# Fitting a nanobody to the charged helices of GrpE

This site on the nucleotide exchange factor GrpE from Actinomycetota poses a problem of mixed charge. Acidic and basic side chains lie close together around an alanine-rich helical patch, so a binder that pairs with one charge risks meeting a like charge next door. All structures and binding outcomes here come from computation on predicted complexes, not from measurement.

Target sequence: MAVDKNNALEEEIKLELANSQEIKDYAEKVKTMDKGALEAELARLDDALEDAEDEMKQMIRQTGVHVYAVQIEASRDEFEREKARISEKKRLVNEAL

Starting nanobody: EVQLQASGGGFVQPGGSLRLSCAASGSLSSIKIVGWFRQAPGKEREFVSAIIGSRSGRSYYADSVKGRFTISRDNSKNTVYLQMNSLRAEDTATYYCAPFDAEKIGDDDDYWGQGTQVTVSS

Co-folded model of the target and the binder:
Amino acid sequence: MAVDKNNALEEEIKLELANSQEIKDYAEKVKTMDKGALEAELARLDDALEDAEDEMKQMIRQTGVHVYAVQIEASRDEFEREKARISEKKRLVNEAL
Amino acid sequence: EVQLQASGGGFVQPGGSLRLSCAASGSLSSIKIVGWFRQAPGKEREFVSAIIGSRSGRSYYADSVKGRFTISRDNSKNTVYLQMNSLRAEDTATYYCAPFDAEKIGDDDDYWGQGTQVTVSS
Repeated sequence: MAVDKNNALEEEIKLELANSQEIKDYAEKVKTMDKGALEAELARLDDALEDAEDEMKQMIRQTGVHVYAVQIEASRDEFEREKARISEKKRLVNEAL
Repeated sequence: EVQLQASGGGFVQPGGSLRLSCAASGSLSSIKIVGWFRQAPGKEREFVSAIIGSRSGRSYYADSVKGRFTISRDNSKNTVYLQMNSLRAEDTATYYCAPFDAEKIGDDDDYWGQGTQVTVSS
């Protein structure tokens, strides 16, 4: 059975998030946070996402000069994992607001 | 590693004002969000206010202090201030400043430091 590479990664990330103790601990912590604190945390997460995107852009610039297809693909997978973790944390913060 | 130290606490009458300082040991710009928290005896530490040092410059407040407290940031002095007006007995607590990060906020004494005592009493 052929599985699209993007679909396979997306499903792998879903499983990782569902089993992540880090995410479970975060969910419990945000349930007890004041609304003002949740708004500040959302801003921190937005900033973290921007930082991750900037880091990926900088790495592509440095790597793509010489040999880049395989190296960029591996780094893109790690970027997608980081982005998914931040997005899930943002979802949890918004749910608690 | 940049550390934050709260100071400026004291005794004040209800309705009075007090300004707390949160001084950074290094460049304050390396800390994206600074938060104020407080803890009264027998109670859990609670959020008071936070300020972002980035482009947005937004400030955040607990409902219990909105309109009475103002947080500000002076990068030239490496200091965040908490101006507390219209103080009430319920504001009596030890006040702490620390980097704001929900993933790092916890019971670690090293994270919070010594704090500064504010006592509002008639």

Numbering runs sequentially along each chain, with no antibody scheme. Every substitution is in the binder, and each variant is compared with the parent sequence, the best design up to that point.

## p.Ala50Phe/p.Ile105His

Ala50 in CDR2 grazes target Ala40, and Ile105 in CDR3 makes a backbone hydrogen bond to target Lys29. Against the parent sequence, predicted binding is far weaker. No reliable complex emerges; phenylalanine may crowd the helix, but either substitution could be responsible.

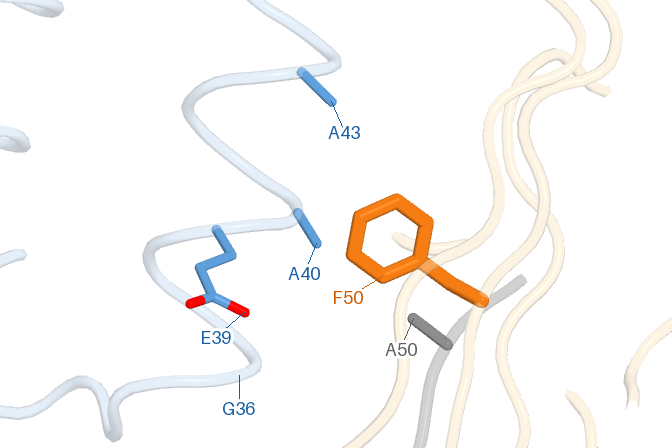
The p.Ala50Phe substitution near target Gly36, Glu39, Ala40 and Ala43, with the old side chain gray, the new one orange and target residues blue. Dashes in these pictures mark polar contacts in a single prediction; only those that persist from model to model count as bonds in the text.

## p.Asp101Glu

Asp101 in CDR3 lies against target Arg44 and forms a salt bridge with it. For this variant, the modelled interface binds far worse. Its placement is uncertain, and since the charge is unchanged, the extra methylene probably misplaces the carboxylate.

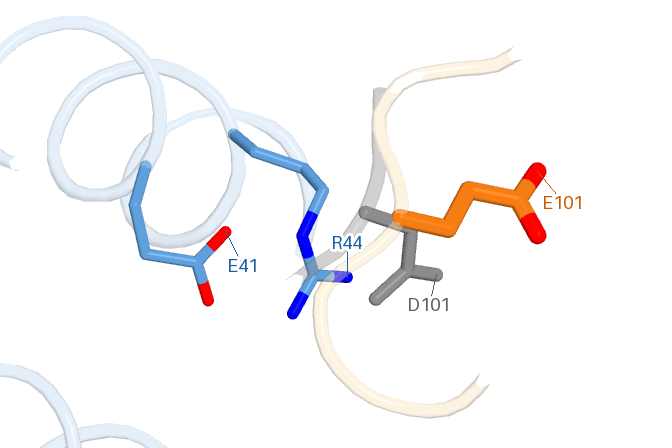
The p.Asp101Glu variant laid onto the parent pose, beside target Glu41 and Arg44.

## p.Asp101Tyr/p.Ala102Phe

Asp101 pairs with target Arg44, while its neighbour Ala102 touches target Met33 and Glu41 and makes backbone hydrogen bonds to target Lys29 and Glu41. This form is predicted to grip far less tightly. It has no dependable pose, perhaps because two aromatic rings overfill a close-fitting loop while removing its charge at 101.

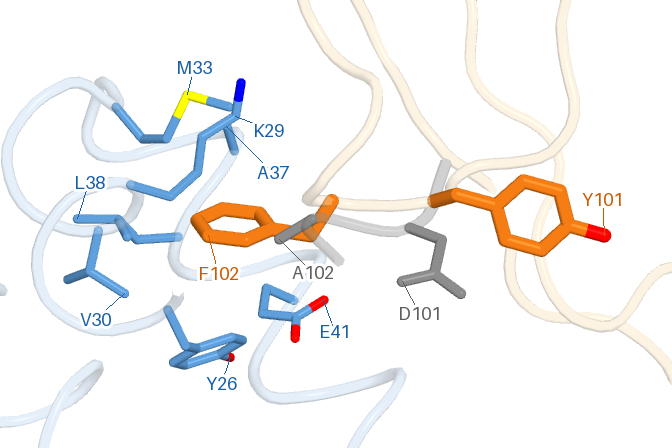
The p.Asp101Tyr/p.Ala102Phe pair near target Tyr26, Lys29, Met33 and Glu41.

## p.Phe100Ile/p.Ile105Asp

Phe100 in CDR3 covers target Ala37, Ala40 and Glu41, and the Ile105 backbone bonds to target Lys29. Computed binding is far weaker than the parent's. The complex is unresolved, so loss of the flat ring is only one possible cause.

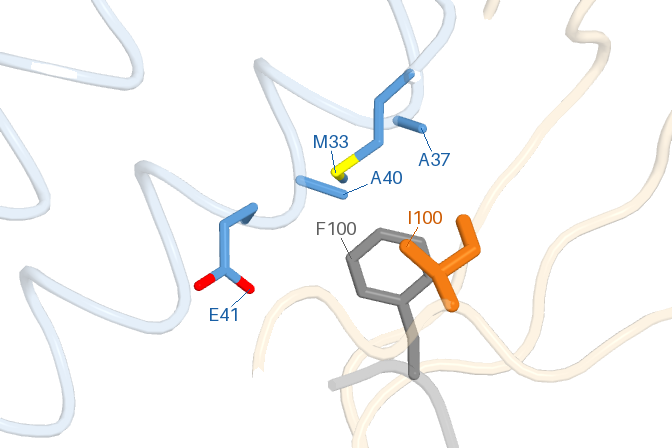
The p.Phe100Ile substitution beside target Met33, Ala37, Ala40 and Glu41.

## p.Lys32Gly/p.Ser56Lys

Lys32 in CDR1 forms salt bridges with target Asp47 and Asp51, whereas Ser56 in CDR2 has no lasting contact. The resulting interface is predicted to bind far worse. No trustworthy arrangement appears, plausibly because glycine cannot replace those bridges, though it is not tested alone.

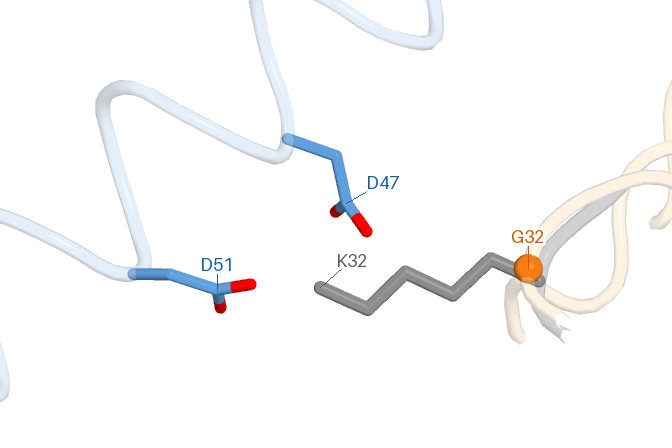
The p.Lys32Gly substitution laid onto the parent pose, near target Asp47 and Asp51.

## p.Ile33Val/p.Ser56Lys

Ile33 in CDR1 rests on target Arg44, and Ser56 has no steady partner. This form grips less tightly in the model. Val33 still meets target Arg44, and Lys56 gains a salt bridge to target Glu50. The contacts do not explain the loss, but a new bridge evidently guarantees no gain.

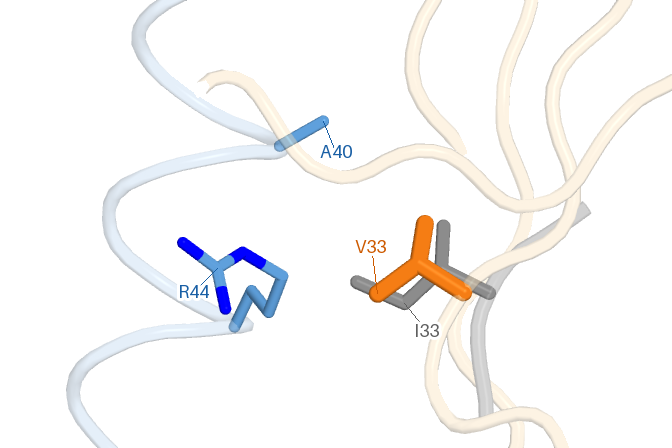
The p.Ile33Val substitution beside target Ala40 and Arg44.

## p.Phe100His/p.Glu103Asp

Phe100 covers the target's alanine patch. Glu103 in CDR3 touches target Tyr26 and bridges target Arg44 and Lys89, close to the like charges of target Glu22 and Glu41. Against the parent sequence, predicted binding is stronger, and both substitutions are carried forward.

His100 stays against target Ala37 and Ala40 and adds a hydrogen bond to the Ala37 backbone. Asp103 keeps both bridges and its acidic neighbours, while binder Ala102 gains contact with target Tyr26. A polar ring and a shorter acid may seat the loop better, although their contributions cannot be separated.

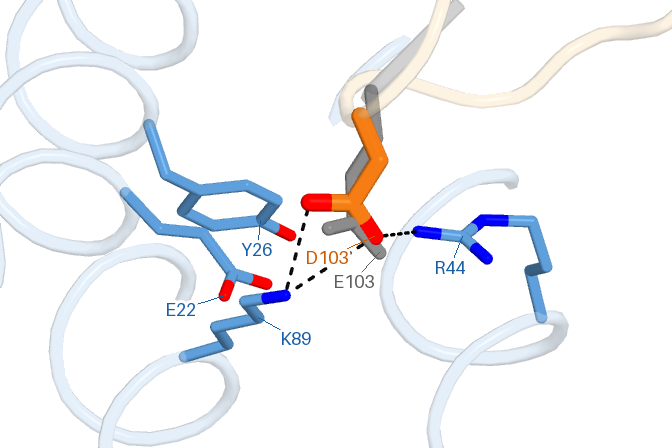
The p.Glu103Asp substitution among target Glu22, Tyr26, Arg44 and Lys89.

## p.Ile52Glu

Ile52 in CDR2 only brushes target Ala43 and Asp47. For this variant, the computed interface binds better, and Glu52 joins the parent sequence.

Glu52 itself merely skims target Ala43. Binder Lys32, however, gains packing against target Arg44 and Asp47 and regains a salt bridge to the latter, while binder Ala102 loses target Met33. The benefit may therefore be indirect, through better positioning of Lys32.

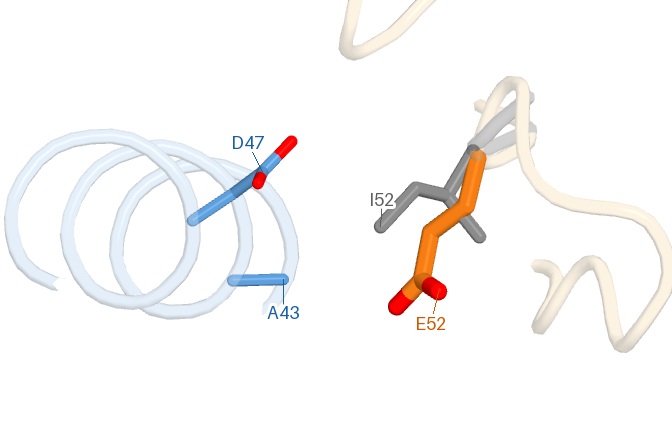
The p.Ile52Glu substitution near target Ala43 and Asp47.

## p.Lys32Tyr/p.Asp103Glu

Lys32 bridges target Asp47 and Asp51, and Asp103 bridges target Arg44 and Lys89. This form is expected to grip far less tightly. It docks unconvincingly; because Glu103 is compatible with the starting complex, the missing lysine is the likelier cause.

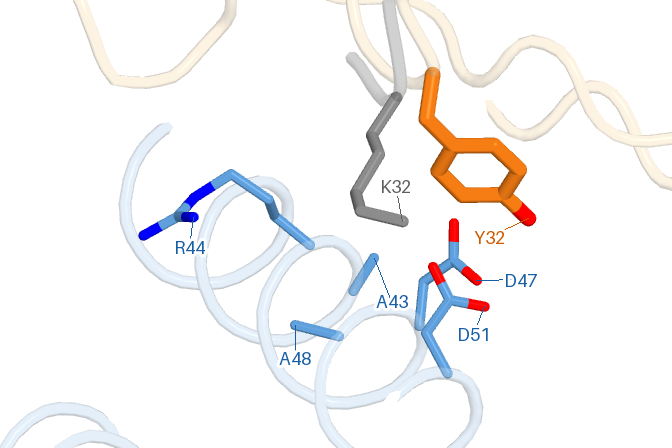
The p.Lys32Tyr substitution laid onto the parent pose, near target Arg44, Asp47 and Asp51.

## p.His100Glu/p.Asp103Tyr

His100 bonds to the target Ala37 backbone, and Asp103 pairs with target Arg44 and Lys89. Modelled binding is far weaker than the parent's. The geometry is uncertain, but adding an acid near target Glu41 and removing a paired one could both hurt.

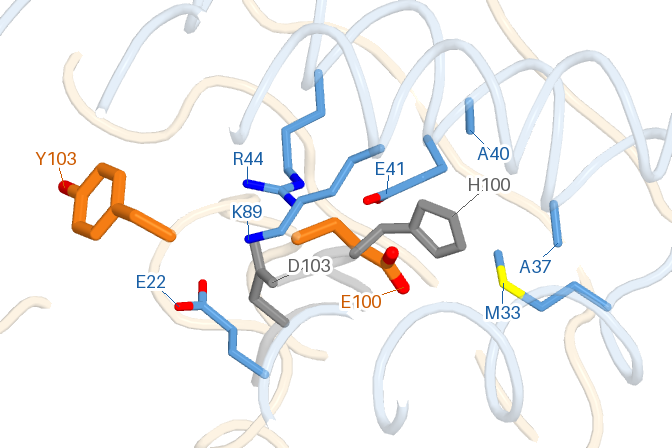
The p.His100Glu/p.Asp103Tyr pair laid onto the parent pose, near target Ala37, Glu41, Arg44 and Lys89.

## p.Asp101His

Asp101 holds its salt bridge to target Arg44. With histidine there, the predicted interface binds worse. His101 touches and hydrogen-bonds to that arginine, probably an incomplete replacement for charge pairing. Binder Lys32 also loses contacts, including its bridge to target Asp47.

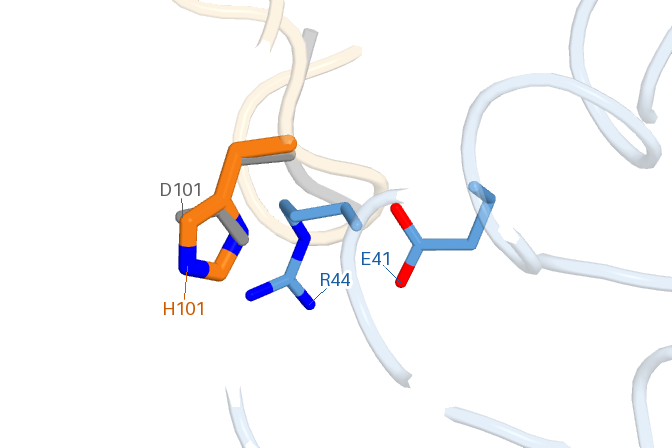
The p.Asp101His substitution beside target Glu41 and Arg44.

## p.Ile33Leu/p.His100Phe

Ile33 leans on target Arg44, and His100 bonds to target Ala37. This form grips far less tightly in the prediction. Leu33 additionally reaches target Ala40, but Phe100 packs without the hydrogen bond, and binder Lys32 loses some packing. The lost bond and altered branching may both contribute.

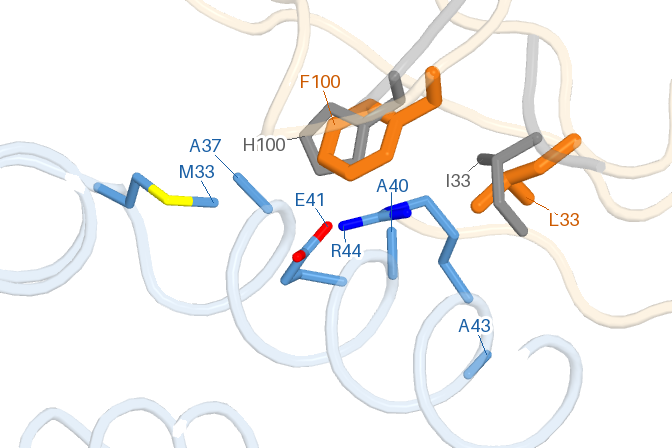
The p.Ile33Leu/p.His100Phe pair near target Ala37, Ala40, Glu41 and Arg44.

## p.Ile33Glu

Ile33 supplies nonpolar contact with target Arg44. Against the parent sequence, computed binding is far weaker. No credible complex forms, suggesting that this position needs well-fitted hydrocarbon against the arginine more than an opposite charge.

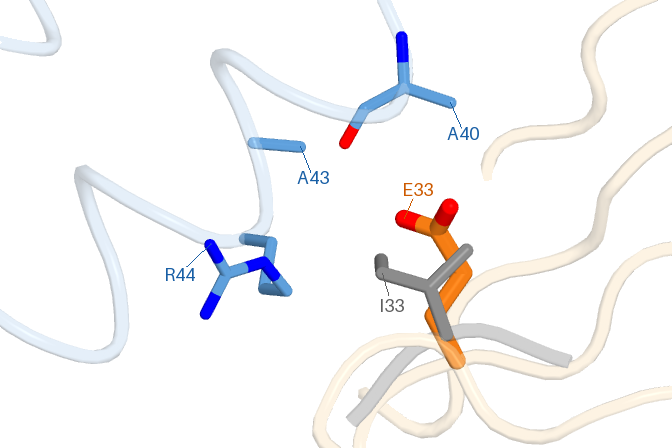
The p.Ile33Glu variant laid onto the parent pose, beside target Ala40, Ala43 and Arg44.

## p.Glu52Leu/p.His100Arg

Glu52 skims target Ala43, and His100 sits on target Ala37, Ala40 and Glu41. This variant's modelled interface binds far worse. Its pose is unreliable; arginine may fit the patch poorly, and the benefit of Glu52 is presumably lost too.

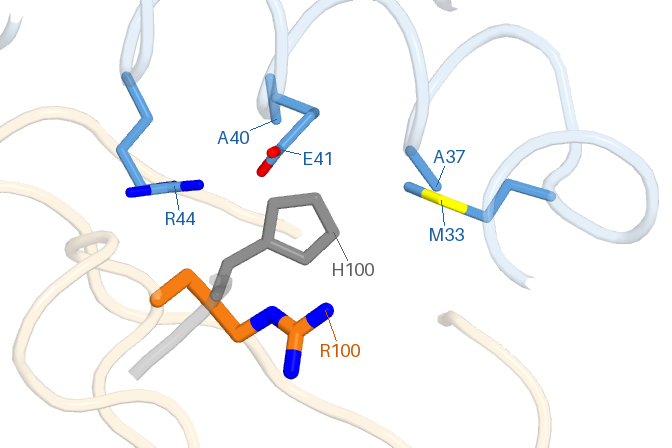
The p.His100Arg substitution laid onto the parent pose, near target Ala37, Ala40, Glu41 and Arg44.

## p.Ile105Met

Ile105 reaches target Lys29 through a backbone hydrogen bond. The methionine form is predicted to grip about as tightly, and the parent keeps isoleucine. The bond persists, probably because it does not require a particular side chain, and binder Ala102 regains target Met33 without evident benefit.

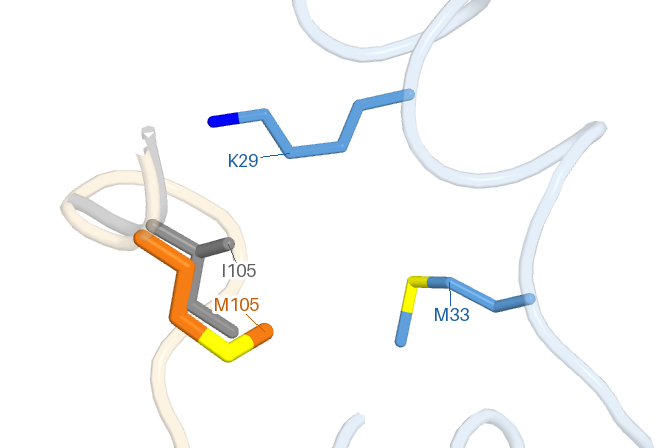
The p.Ile105Met substitution near target Lys29 and Met33.

## p.Lys32Arg/p.Asp103Trp

Lys32 pairs with target Asp47 and Asp51, and Asp103 with target Arg44 and Lys89. Relative to the parent, expected binding is far weaker. The binder finds no clear placement. Tryptophan removes a paired charge and adds bulk, so arginine cannot be judged separately.

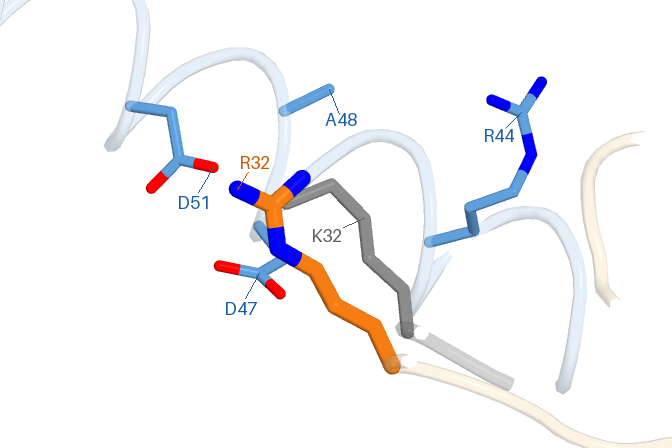
The p.Lys32Arg substitution laid onto the parent pose, near target Arg44, Asp47 and Asp51.

## p.Glu52Pro/p.His100Phe

Glu52 lightly contacts target Ala43, and His100 bonds to target Ala37. For this variant, the predicted interface binds far worse. Pro52 has no stable contact, while Phe100 extends its packing to target Met33 but lacks the hydrogen bond. That loss, or proline's effect on CDR2, could be responsible.

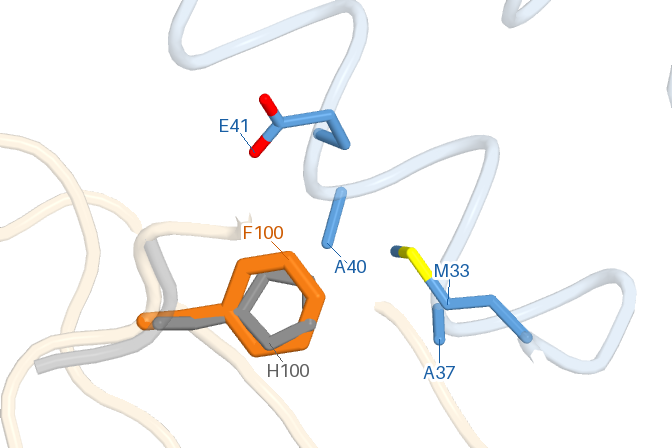
The p.His100Phe substitution beside target Met33, Ala37, Ala40 and Glu41.

## p.Asp103Phe

Asp103 touches target Tyr26 and bridges target Arg44 and Lys89, despite nearby target Glu22. This form grips far less tightly in the model. Phe103 contacts only target Glu22, and binder Lys32 loses its bridge to target Asp47. The aspartate's bridges apparently outweigh any repulsion it suffers.

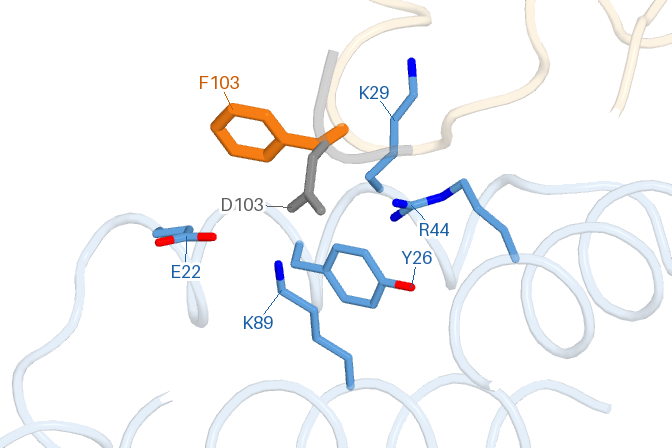
The p.Asp103Phe substitution among target Glu22, Tyr26, Arg44 and Lys89.

## p.Ala50Leu

Ala50 just reaches target Ala40. Against the parent sequence, predicted binding is far weaker. As with the earlier phenylalanine variant, no dependable complex results, which suggests little room for a larger side chain.

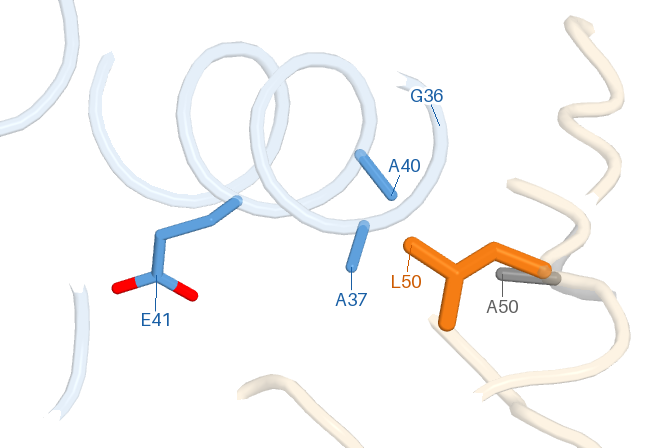
The p.Ala50Leu variant laid onto the parent pose, near target Gly36, Ala37, Ala40 and Glu41.

## The design carrying p.Ile52Glu/p.Phe100His/p.Glu103Asp

The best design combines these three substitutions. Its interface is confidently modelled, and its predicted binding is far better than the starting nanobody's.

Final sequence: EVQLQASGGGFVQPGGSLRLSCAASGSLSSIKIVGWFRQAPGKEREFVSAIEGSRSGRSYYADSVKGRFTISRDNSKNTVYLQMNSLRAEDTATYYCAPHDADKIGDDDDYWGQGTQVTVSS

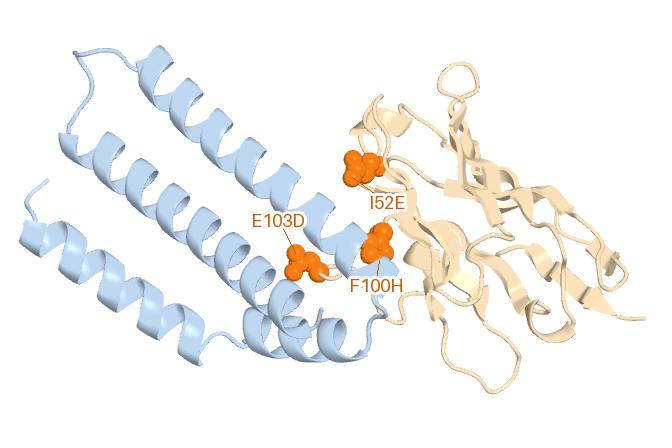
The whole final complex, with the target pale blue, the binder pale orange and the side chains of p.Ile52Glu/p.Phe100His/p.Glu103Asp as orange spheres.

## What this site asks of a binder

The predictions favor precisely placed charges around target Arg44. Short acids at binder positions 101 and 103 pair with it, the latter also reaching target Lys89, while binder Ile33 supplies nonpolar packing. Binder Lys32 engages target Asp47 and Asp51.

Over the alanine patch, they favor a ring that can hydrogen-bond, as binder His100 does, though that position is never varied alone. Glutamate is preferred to isoleucine at binder position 52. Framework Phe47 and Tyr60 cover target Gly36, Ala37, Glu39 and Ala40, and backbone bonds from binder Ala102 and Ile105 hold target Lys29, with methionine tolerated at 105.

The predictions argue against enlarging binder Ala50, lengthening Asp101, putting an acid at 33 or trading salt-bridging residues for aromatics. On this surface, added hydrophobic bulk appears a poor exchange for well-placed polar contacts.